Client: My target is DNA topoisomerase IV from Flavobacterium, possibly just one domain of it: MNYEITKNNKQLKKYFYFLTTVTLVSCYNQERSCKDFKTGKFTSETTVEGKKFTSAFERNDSIQIENYNAVIDTFSIRWINDCEYILENVKPKNRNEKKAVHVKILNTKDLKYNFEYSFVGDAKKQFGSVTKQE

The starting design is a 91-residue minibinder: SVREEVAREMAAHKGRYRARVREKRREVEARGGSEDAEDDLEIIDLLEEVLDILEDGDLSEEERIERAERVLRKYRSSFAFFRIFRFLFGQ

A model of the two together, with the target as the first chain:
């Protein structure tokens, strides 16, 4: 009885240290993973009503410059947290270009993230993926 | 181009899309004035312009498609065009 109680406590401490270490590494890696996409050159693939749309963009700390069908648009980008950001067109030409876009990174793997987006004030979600270019 | 594909789809089913746009206008107008309603009315007005072009008996089929596509290009940015696409084909 005392040996098993002592063995269990030693195993619990060992398991606790292992679990704590794995948890910290996982939390750090997840935050680092979203942070890996804050700047760089990217392509995106967005699915809207079953149709896939692609674009290319370059991003820095404050702006995202998008090339879509040879049209260049500049967006301001503001990160709410490591994995969520707001896009706003800096020079909108119509009402619907003024609508802000809320993007949430759902998961990351290697150089890719999957995301959901919605227009601010609209609950409907759309989905896509972004691939960082080397 | 996707805009050309949209113009051709609308041209092939003009009555369906005219009815859809009319229904959407009725729904937006029933909500009363708001910024979101004005945003939706902008899309509705653009799509009615597209339909008017596609129904113009004085234009050839090629001219209808080219002009309709040009109207759709007024929404240049990706996200803004996605709103049009969702409006036309969404549930």
């Amino acid at each position: 009885m005392n040996y098993e109680i002592t063995k269990n406590n030693k195993q619990l401490k060992k398991y606790f240290y292992f679990l704590t270490t794995v948890t910290l590494v996982s939390c750090y890696n997840q935050e680092r993973s979203c942070k890996d996409f804050k700047t760089g050159k990217f392509t995106s693939e967005t699915t809207v009503e079953g149709k896939k749309f692609t674009s290319a963009f370059e991003r820095n700390d404050s702006i995202q410059i998008e090339n879509y069908n040879a049209v260049i648009d500049t967006f301001s980008i503001r990160w709410i947290n490591d994995c969520e950001y707001i896009l706003e067109n800096v020079k909108p030409k119509n009402r619907n270009e003024k609508k802000a876009v809320h993007v949430k990174i759902l998961n990351t793997k290697d150089l890719k993230y999957n995301f959901e987006y919605s227009f601010v004030g609209d609950a409907k979600k759309q989905f896509g993926s972004v691939t960082k270019q080397e | 181009s996707v805009r050309e594909e949209v113009a051709r789809e609308m041209a092939a089913h003009k009555g369906r899309y005219r009815a859809r746009v009319r229904e959407k206008r009725r729904e937006v107008e029933a909500r009363g004035g708001s910024e979101d309603a004005e945003d939706d009315l902008e899309i509705i007005d653009l799509l009615e312009e597209v339909l008017d072009i596609l129904e113009d008996g004085d234009l050839s089929e090629e001219e209808r498609i080219e002009r309709a596509e040009r109207v759709l290009r007024k929404y240049r940015s990706s996200f803004a065009f996605f709103r049009i696409f969702r409006f036309l084909f969404g549930q």

Where does it sit?

Consultant: Binder helices 1 and 5 lie against the target's strands, around Val48, Phe53, Tyr68 and Phe119. Helix 3 and the loop before helix 5 meet a polar stretch of the target, from Lys93 to Lys99. All structures and binding effects here are computed, not measured. Each trial is compared with the reference, the best design so far. Substitutions are always in the binder.

Client: What about arginine in place of Glu35, tryptophan in place of Asp39 and methionine in place of Arg83?

Consultant: A large predicted loss, with no reliable binding position. In the reference, both acids form salt bridges with target Arg95, Asp39 also pairs with target Lys99, and Arg83 hydrogen-bonds to target Asn96. Losing negative charge beside this basic patch probably hurts, but the three effects can't be separated.

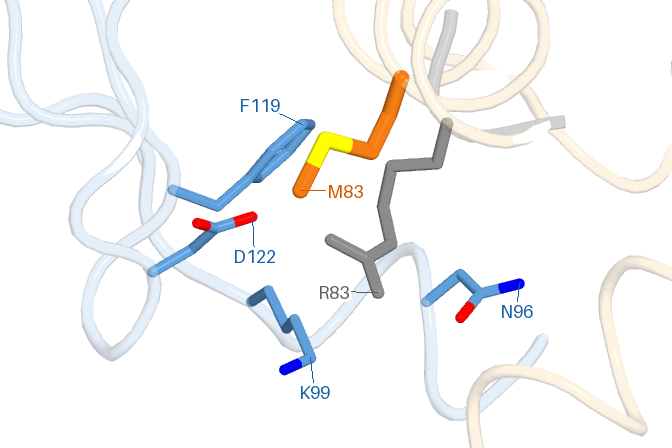
Methionine (orange) in place of Arg83 (gray), with target Asn96, Lys99 and Phe119 in blue. Each close-up shows one of several predicted models, with close polar atoms joined by dashes; the text goes by what most predictions agree on, which may be fewer bonds.

Client: And lysine in place of Arg76, in the loop?

Consultant: Predicted affinity falls sharply. Lysine touches target Val71 and Lys93 just as arginine does, so local contacts don't explain it. Elsewhere, salt bridges to target Lys51 and Lys99 disappear.

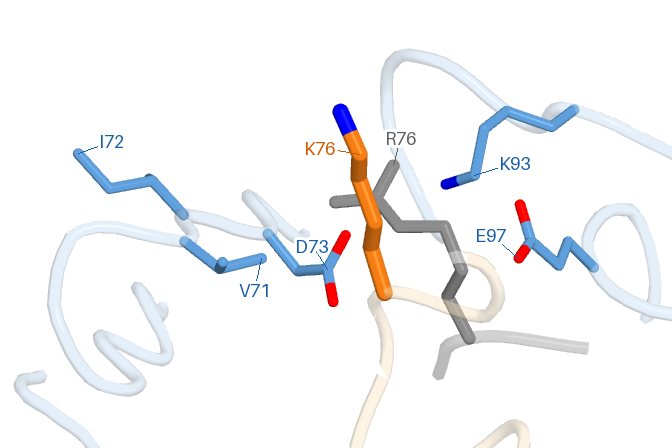
Lysine in place of Arg76, with target Val71, Asp73, Lys93 and Glu97.

Client: Phenylalanine in place of Arg76?

Consultant: That is predicted to be strongly deleterious. The ring leaves target Val71 and only grazes target Lys93, Asn94 and Glu97, and the binder shifts. Since neither a ring nor another positive charge serves, the position may need arginine's flat, hydrogen-bonding guanidinium group.

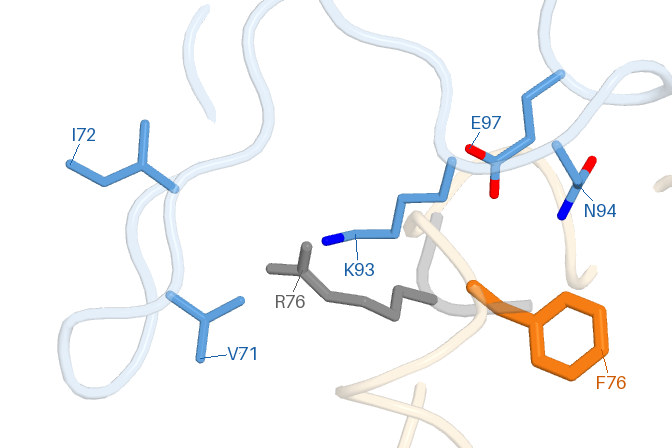
Phenylalanine in place of Arg76, with target Val71, Lys93, Asn94 and Glu97.

Client: Arginine in place of Glu38, aspartate in place of Glu42 and tyrosine in place of Phe79?

Consultant: Together they give a predicted loss. Arg38 brings positive charge close to target Arg95. Asp42 forms a salt bridge with that arginine but gives up glutamate's hydrogen bonds to the backbone of target Arg95 and Asn96. Tyr79 keeps the hydrophobic contacts with target Phe75, Leu87, Val101, Tyr117 and Phe119. I suspect the helix 3 changes, though neither is isolated.

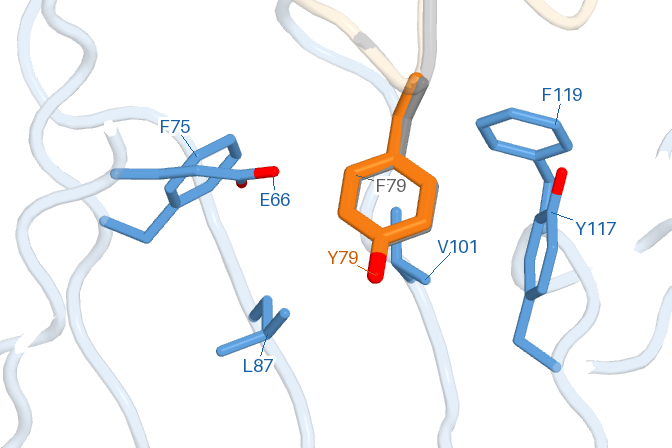
Tyrosine in place of Phe79, with target Phe75, Leu87, Val101, Tyr117 and Phe119.

Client: What does histidine in place of Glu42 do alone?

Consultant: Predicted affinity drops steeply, and the binder has no dependable placement. Glu42 lies against target Asn94 and Arg95, hydrogen-bonding to the backbone of Arg95 and Asn96 and to the Asn96 side chain. A carboxylate suits backbone NH groups at the start of a helix, and histidine probably can't reproduce that fit.

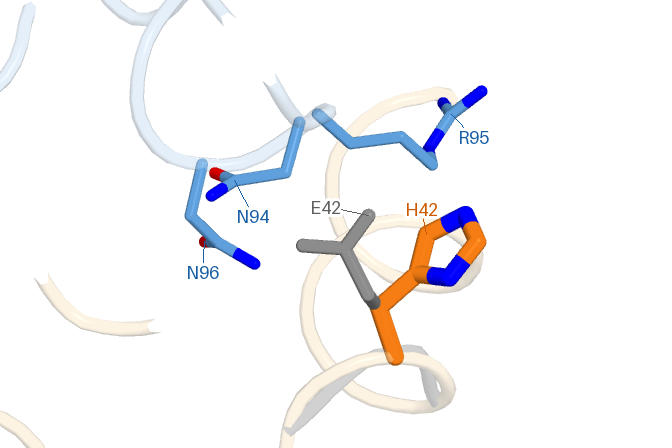
Histidine in place of Glu42, overlaid on the reference's pose, with target Asn94, Arg95 and Asn96.

Client: On helix 5, aspartate in place of Phe85?

Consultant: It is predicted to be deleterious. Phenylalanine covers target Val48, Glu49, Lys51 and Phe53. Aspartate rests only against Val48 and puts negative charge near Glu49, and the binder shifts. Lost nonpolar contact is a likely cause.

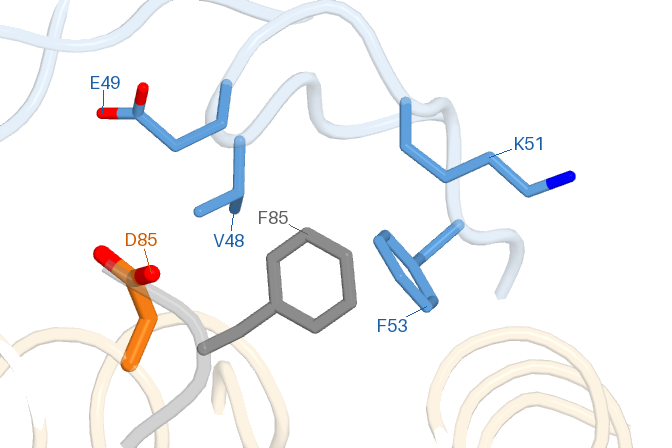
Aspartate in place of Phe85, with target Val48, Glu49, Lys51 and Phe53.

Client: Lysine in place of Glu42, alanine in place of Ser78 and glutamate in place of Phe82?

Consultant: The predicted loss is large, and no trustworthy complex emerges. The set reverses the charge at 42, removes Ser78's hydrogen bond to target Glu66, and puts an acid where a ring meets target Thr46, Val48 and Phe53. Any of these could contribute.

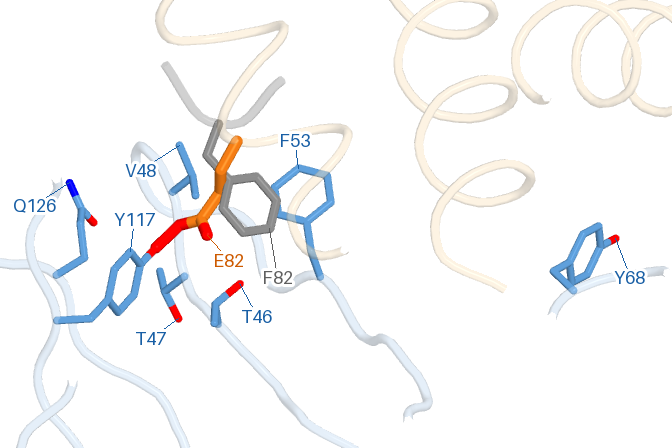
Glutamate in place of Phe82, with target Thr46, Val48 and Phe53.

Client: Leucine in place of Tyr75, tyrosine in place of Ser78 and phenylalanine in place of Arg83?

Consultant: These are predicted to be highly deleterious, leaving the binder's position uncertain. Tyr75 and Arg83 both hydrogen-bond to target Asn96, which their replacements' side chains cannot do. Tyrosine may also be too bulky where Ser78 meets target Glu66 and Tyr68.

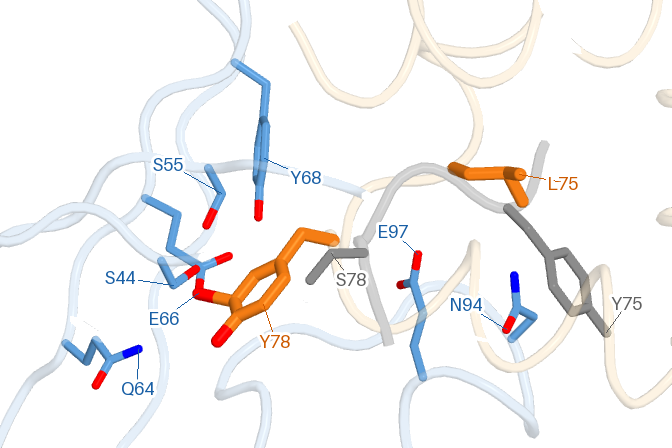
Tyrosine in place of Ser78 and leucine in place of Tyr75, with target Glu66, Tyr68, Asn94 and Glu97.

Client: Lysine in place of Glu38, arginine in place of Glu42 and phenylalanine in place of Arg83?

Consultant: Predicted affinity falls a long way. Both glutamates touch target Arg95 in the reference, whereas neither basic replacement keeps a lasting contact, plausibly through repulsion. Phe83 still lies against target Asn96 and Phe119 but loses the hydrogen bond to Asn96.

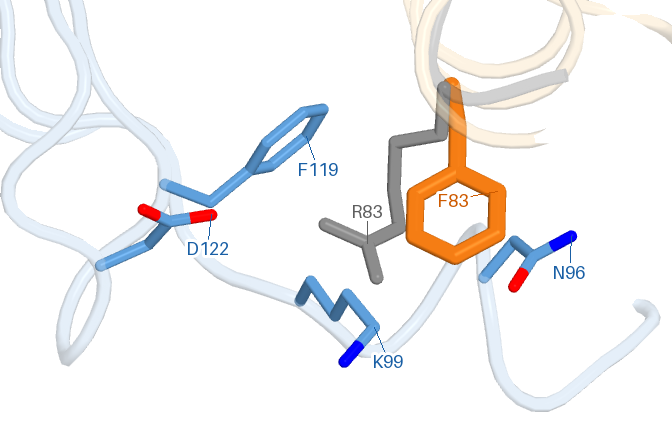
Phenylalanine in place of Arg83, with target Asn96, Lys99 and Phe119.

Client: Threonine in place of Phe85?

Consultant: A large predicted loss. Threonine just brushes target Val48 and Glu49, losing Lys51 and Phe53. The binder shifts, and its Glu35 parts from target Arg95. With a neutral residue also faring badly, the missing ring probably matters more than aspartate's charge.

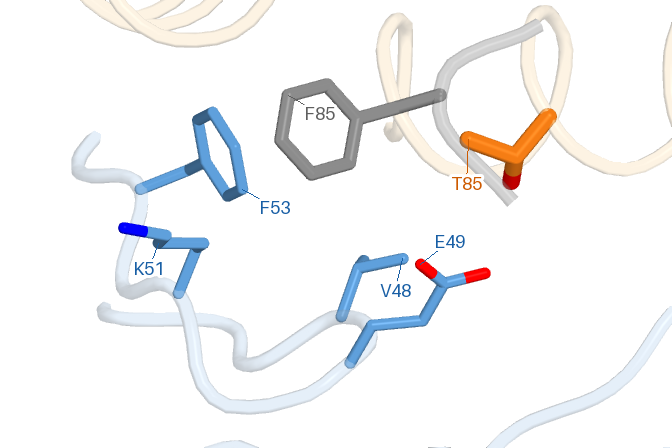
Threonine in place of Phe85, with target Val48, Glu49, Lys51 and Phe53.

Client: Back in the loop, arginine in place of Ser77?

Consultant: Predicted affinity falls heavily, and the model finds no convincing placement. Serine only skims target Tyr68, Asp73, Asn89 and Glu97, so there is little contact to lose. Perhaps the longer side chain doesn't fit.

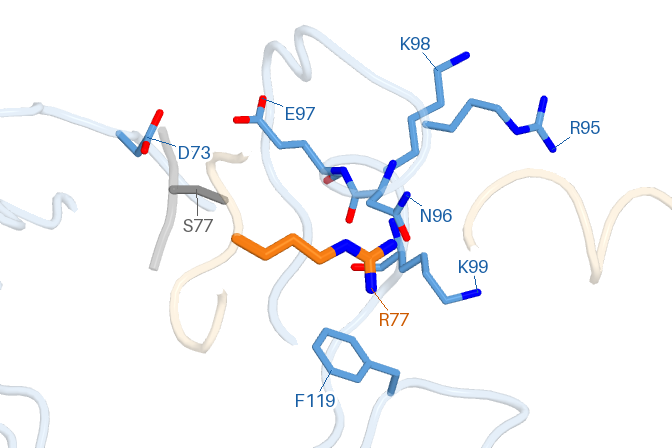
Arginine in place of Ser77, overlaid on the reference's pose, with target Asp73, Glu97 and Lys99.

Client: And aspartate in place of Ser77?

Consultant: That brings a predicted loss. Asp77 gains hydrogen bonds with target Asp73 and Asn89 and touches target Phe75. However, the binder shifts and loses salt bridges from Glu5 to target Lys51 and from Glu35 to target Arg95. The local gains seem to cost the wider fit.

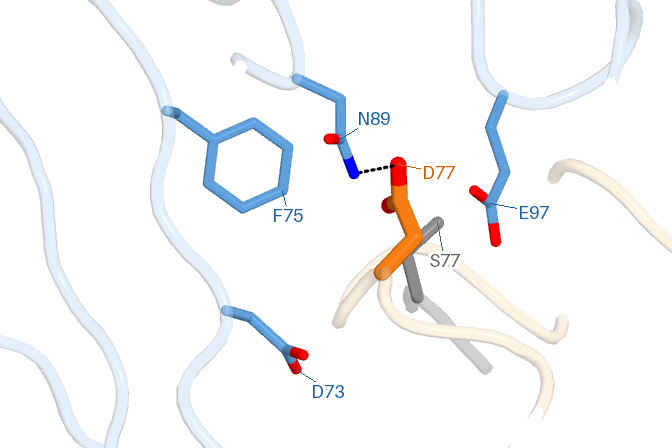
Aspartate in place of Ser77, with target Asp73, Phe75 and Asn89.

Client: Aspartate in place of Glu38?

Consultant: It is predicted to be deleterious. Glutamate lies along target Arg95, while the shorter aspartate makes no steady contact. Salt bridges to target Lys51 and Lys99 also go. The charge is unchanged, so reach seems to matter.

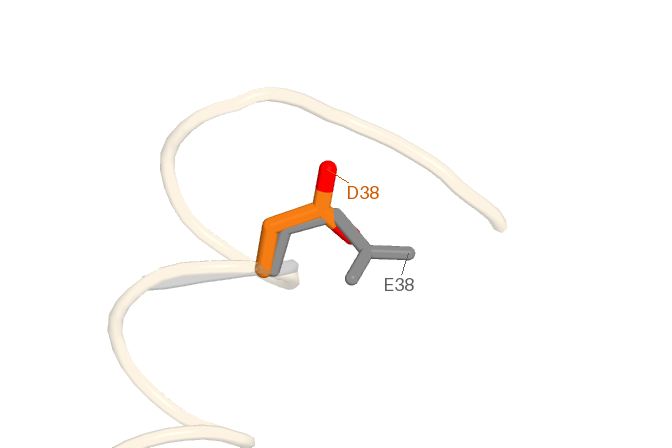
Aspartate in place of Glu38, with the old binder overlaid on the new pose and no target residue near enough to show.

Client: Leucine in place of Glu38?

Consultant: Predicted affinity rises, and this becomes the reference. Leucine rests against target Arg95, as glutamate does without forming a salt bridge. Arginine has a nonpolar stem, which leucine may suit better than the charged residues tried here, though the contacts alone show no difference from glutamate.

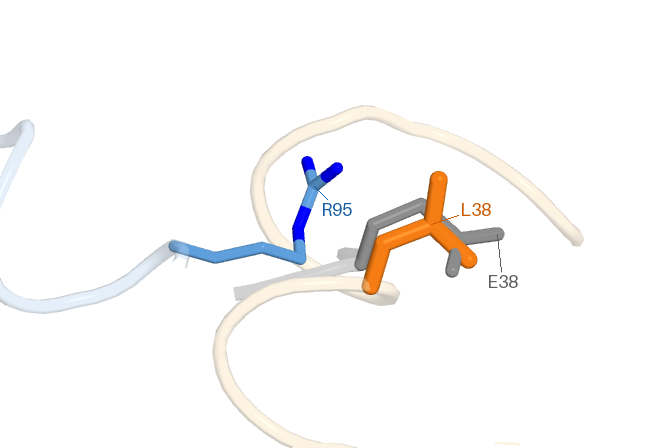
Leucine in place of Glu38, with target Arg95.

Client: Tryptophan in place of Glu42, tyrosine in place of Phe81 and valine in place of Phe89?

Consultant: A large predicted loss against the Leu38 reference, with no credible binding arrangement. Phe81 contacts target Phe53 and Tyr68, and Phe89 hardly reaches target Glu49. Losing Glu42's hydrogen bonds is the likeliest cause, given the histidine trial, but the others may contribute.

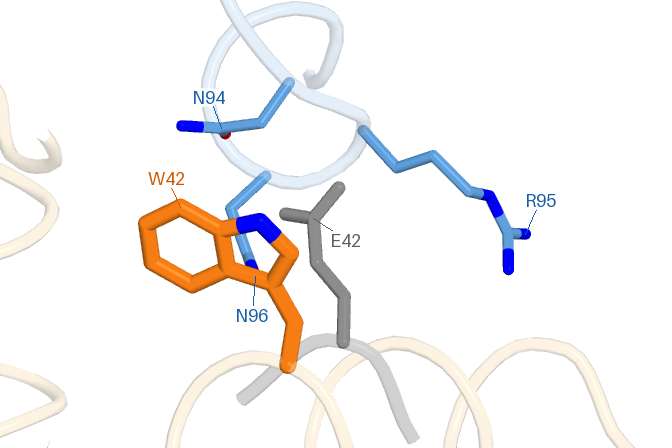
Tryptophan in place of Glu42, with target Asn94, Arg95 and Asn96.

Client: Tryptophan in place of Ser77?

Consultant: Predicted affinity falls. In this reference, serine touches target Asp73 and Phe75. Tryptophan spreads across target Phe75, Asn89, Glu97, Lys99 and Val101, but neighbouring binder Arg76 loses its salt bridge to target Glu97 and its hydrogen bond to the target Lys91 backbone. All three replacements for Ser77 are larger, which suggests that a small residue lets the loop seat properly.

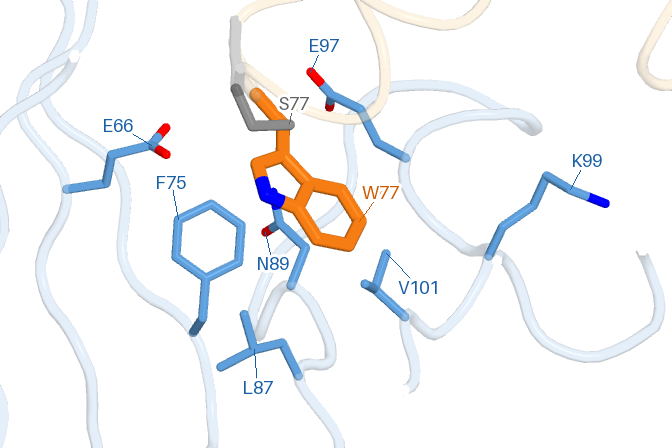
Tryptophan in place of Ser77, with target Phe75, Asn89, Glu97, Lys99 and Val101.

Client: Alanine in place of Val2, aspartate in place of Glu5 and alanine in place of Phe82?

Consultant: The set is predicted to be beneficial, and all three carry forward into the new reference. Ala2 still touches target Phe53, and Asp5 keeps the salt bridge to target Lys51. Ala82 gives up the ring's contacts with target Thr46 and Phe53 and only grazes target Val48 and Tyr117. The contacts don't explain the gain, and no single substitution can be credited.

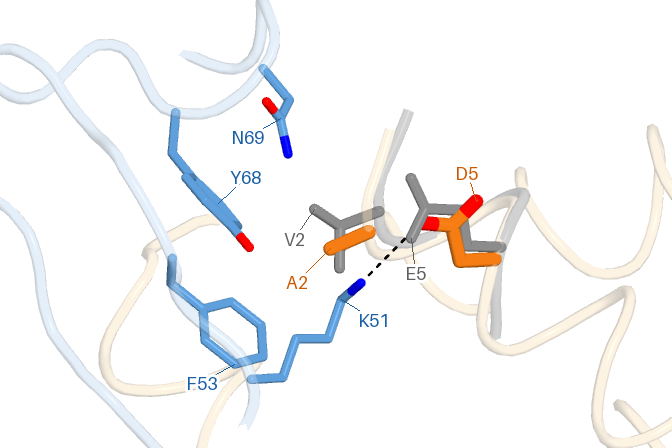
Alanine in place of Val2 and aspartate in place of Glu5, with target Lys51 and Phe53.

Client: Histidine in place of Asp5?

Consultant: That is predicted to be neutral, so Asp5 stays. Histidine trades the salt bridge with target Lys51 for simple contact, suggesting that this charge pair contributes little.

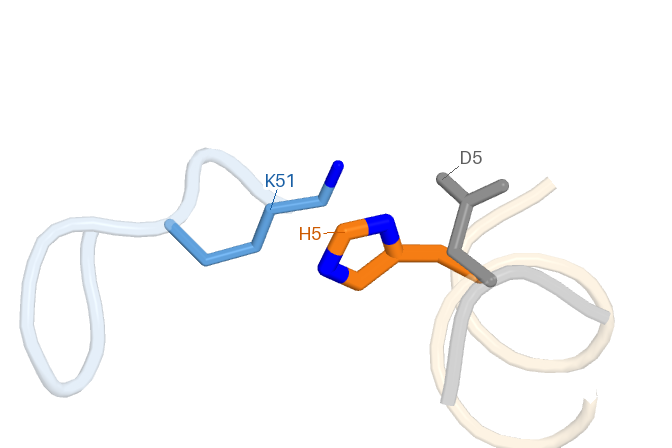
Histidine in place of Asp5, with target Lys51.

Client: Proline in place of Ser78, methionine in place of Phe81 and tyrosine in place of Phe85?

Consultant: A predicted loss. Pro78 stays against target Glu66 and Tyr68 but, lacking both a hydroxyl and a backbone NH, loses serine's hydrogen bonds to Glu66. Met81 retains target Phe53 and Tyr68, while Tyr85 loses target Val48. The missing hydrogen bonds are a plausible cause, though not an isolated one.

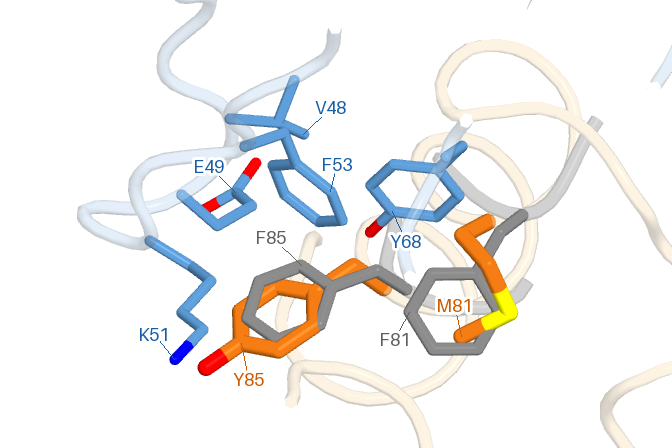
Tyrosine in place of Phe85 and methionine in place of Phe81, with target Val48, Phe53 and Tyr68.

Client: Which design comes out best?

Consultant: The one carrying Ala2, Asp5, Leu38 and Ala82, with a large predicted gain over the start and a confidently modelled interface: SAREDVAREMAAHKGRYRARVREKRREVEARGGSEDALDDLEIIDLLEEVLDILEDGDLSEEERIERAERVLRKYRSSFAFARIFRFLFGQ

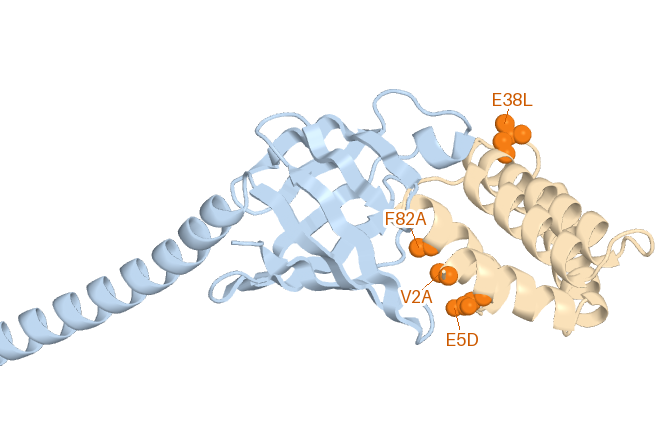
The final complex, with the target pale blue, the binder pale orange and the side chains that differ from the start as orange spheres.

Client: So what does this target want from a binder?

Consultant: Around target Arg95, Asn96 and Lys99, the predictions favor glutamate at binder position 42 for backbone hydrogen bonds, and leucine at 38. Acids at 35 and 39, with Tyr75 and Arg83 bonding to Asn96, complete that patch, although these four are changed only in combinations.

In the loop, they favor arginine at 76, which pairs with target Asp73 and Glu97 in the final model, and a small serine at 77. Against the strands, they favor phenylalanine at 85. Ser78's hydrogen bonds to target Glu66 and the rings at 79 and 81 also look worth keeping, on weaker evidence. Positions 2 and 82 accept alanine, and 5 needs no acid.

The predictions argue against new positive charge facing target Arg95, replacing Glu42 or Arg76 even with similar residues, enlarging Ser77, and putting a small polar side chain at 85.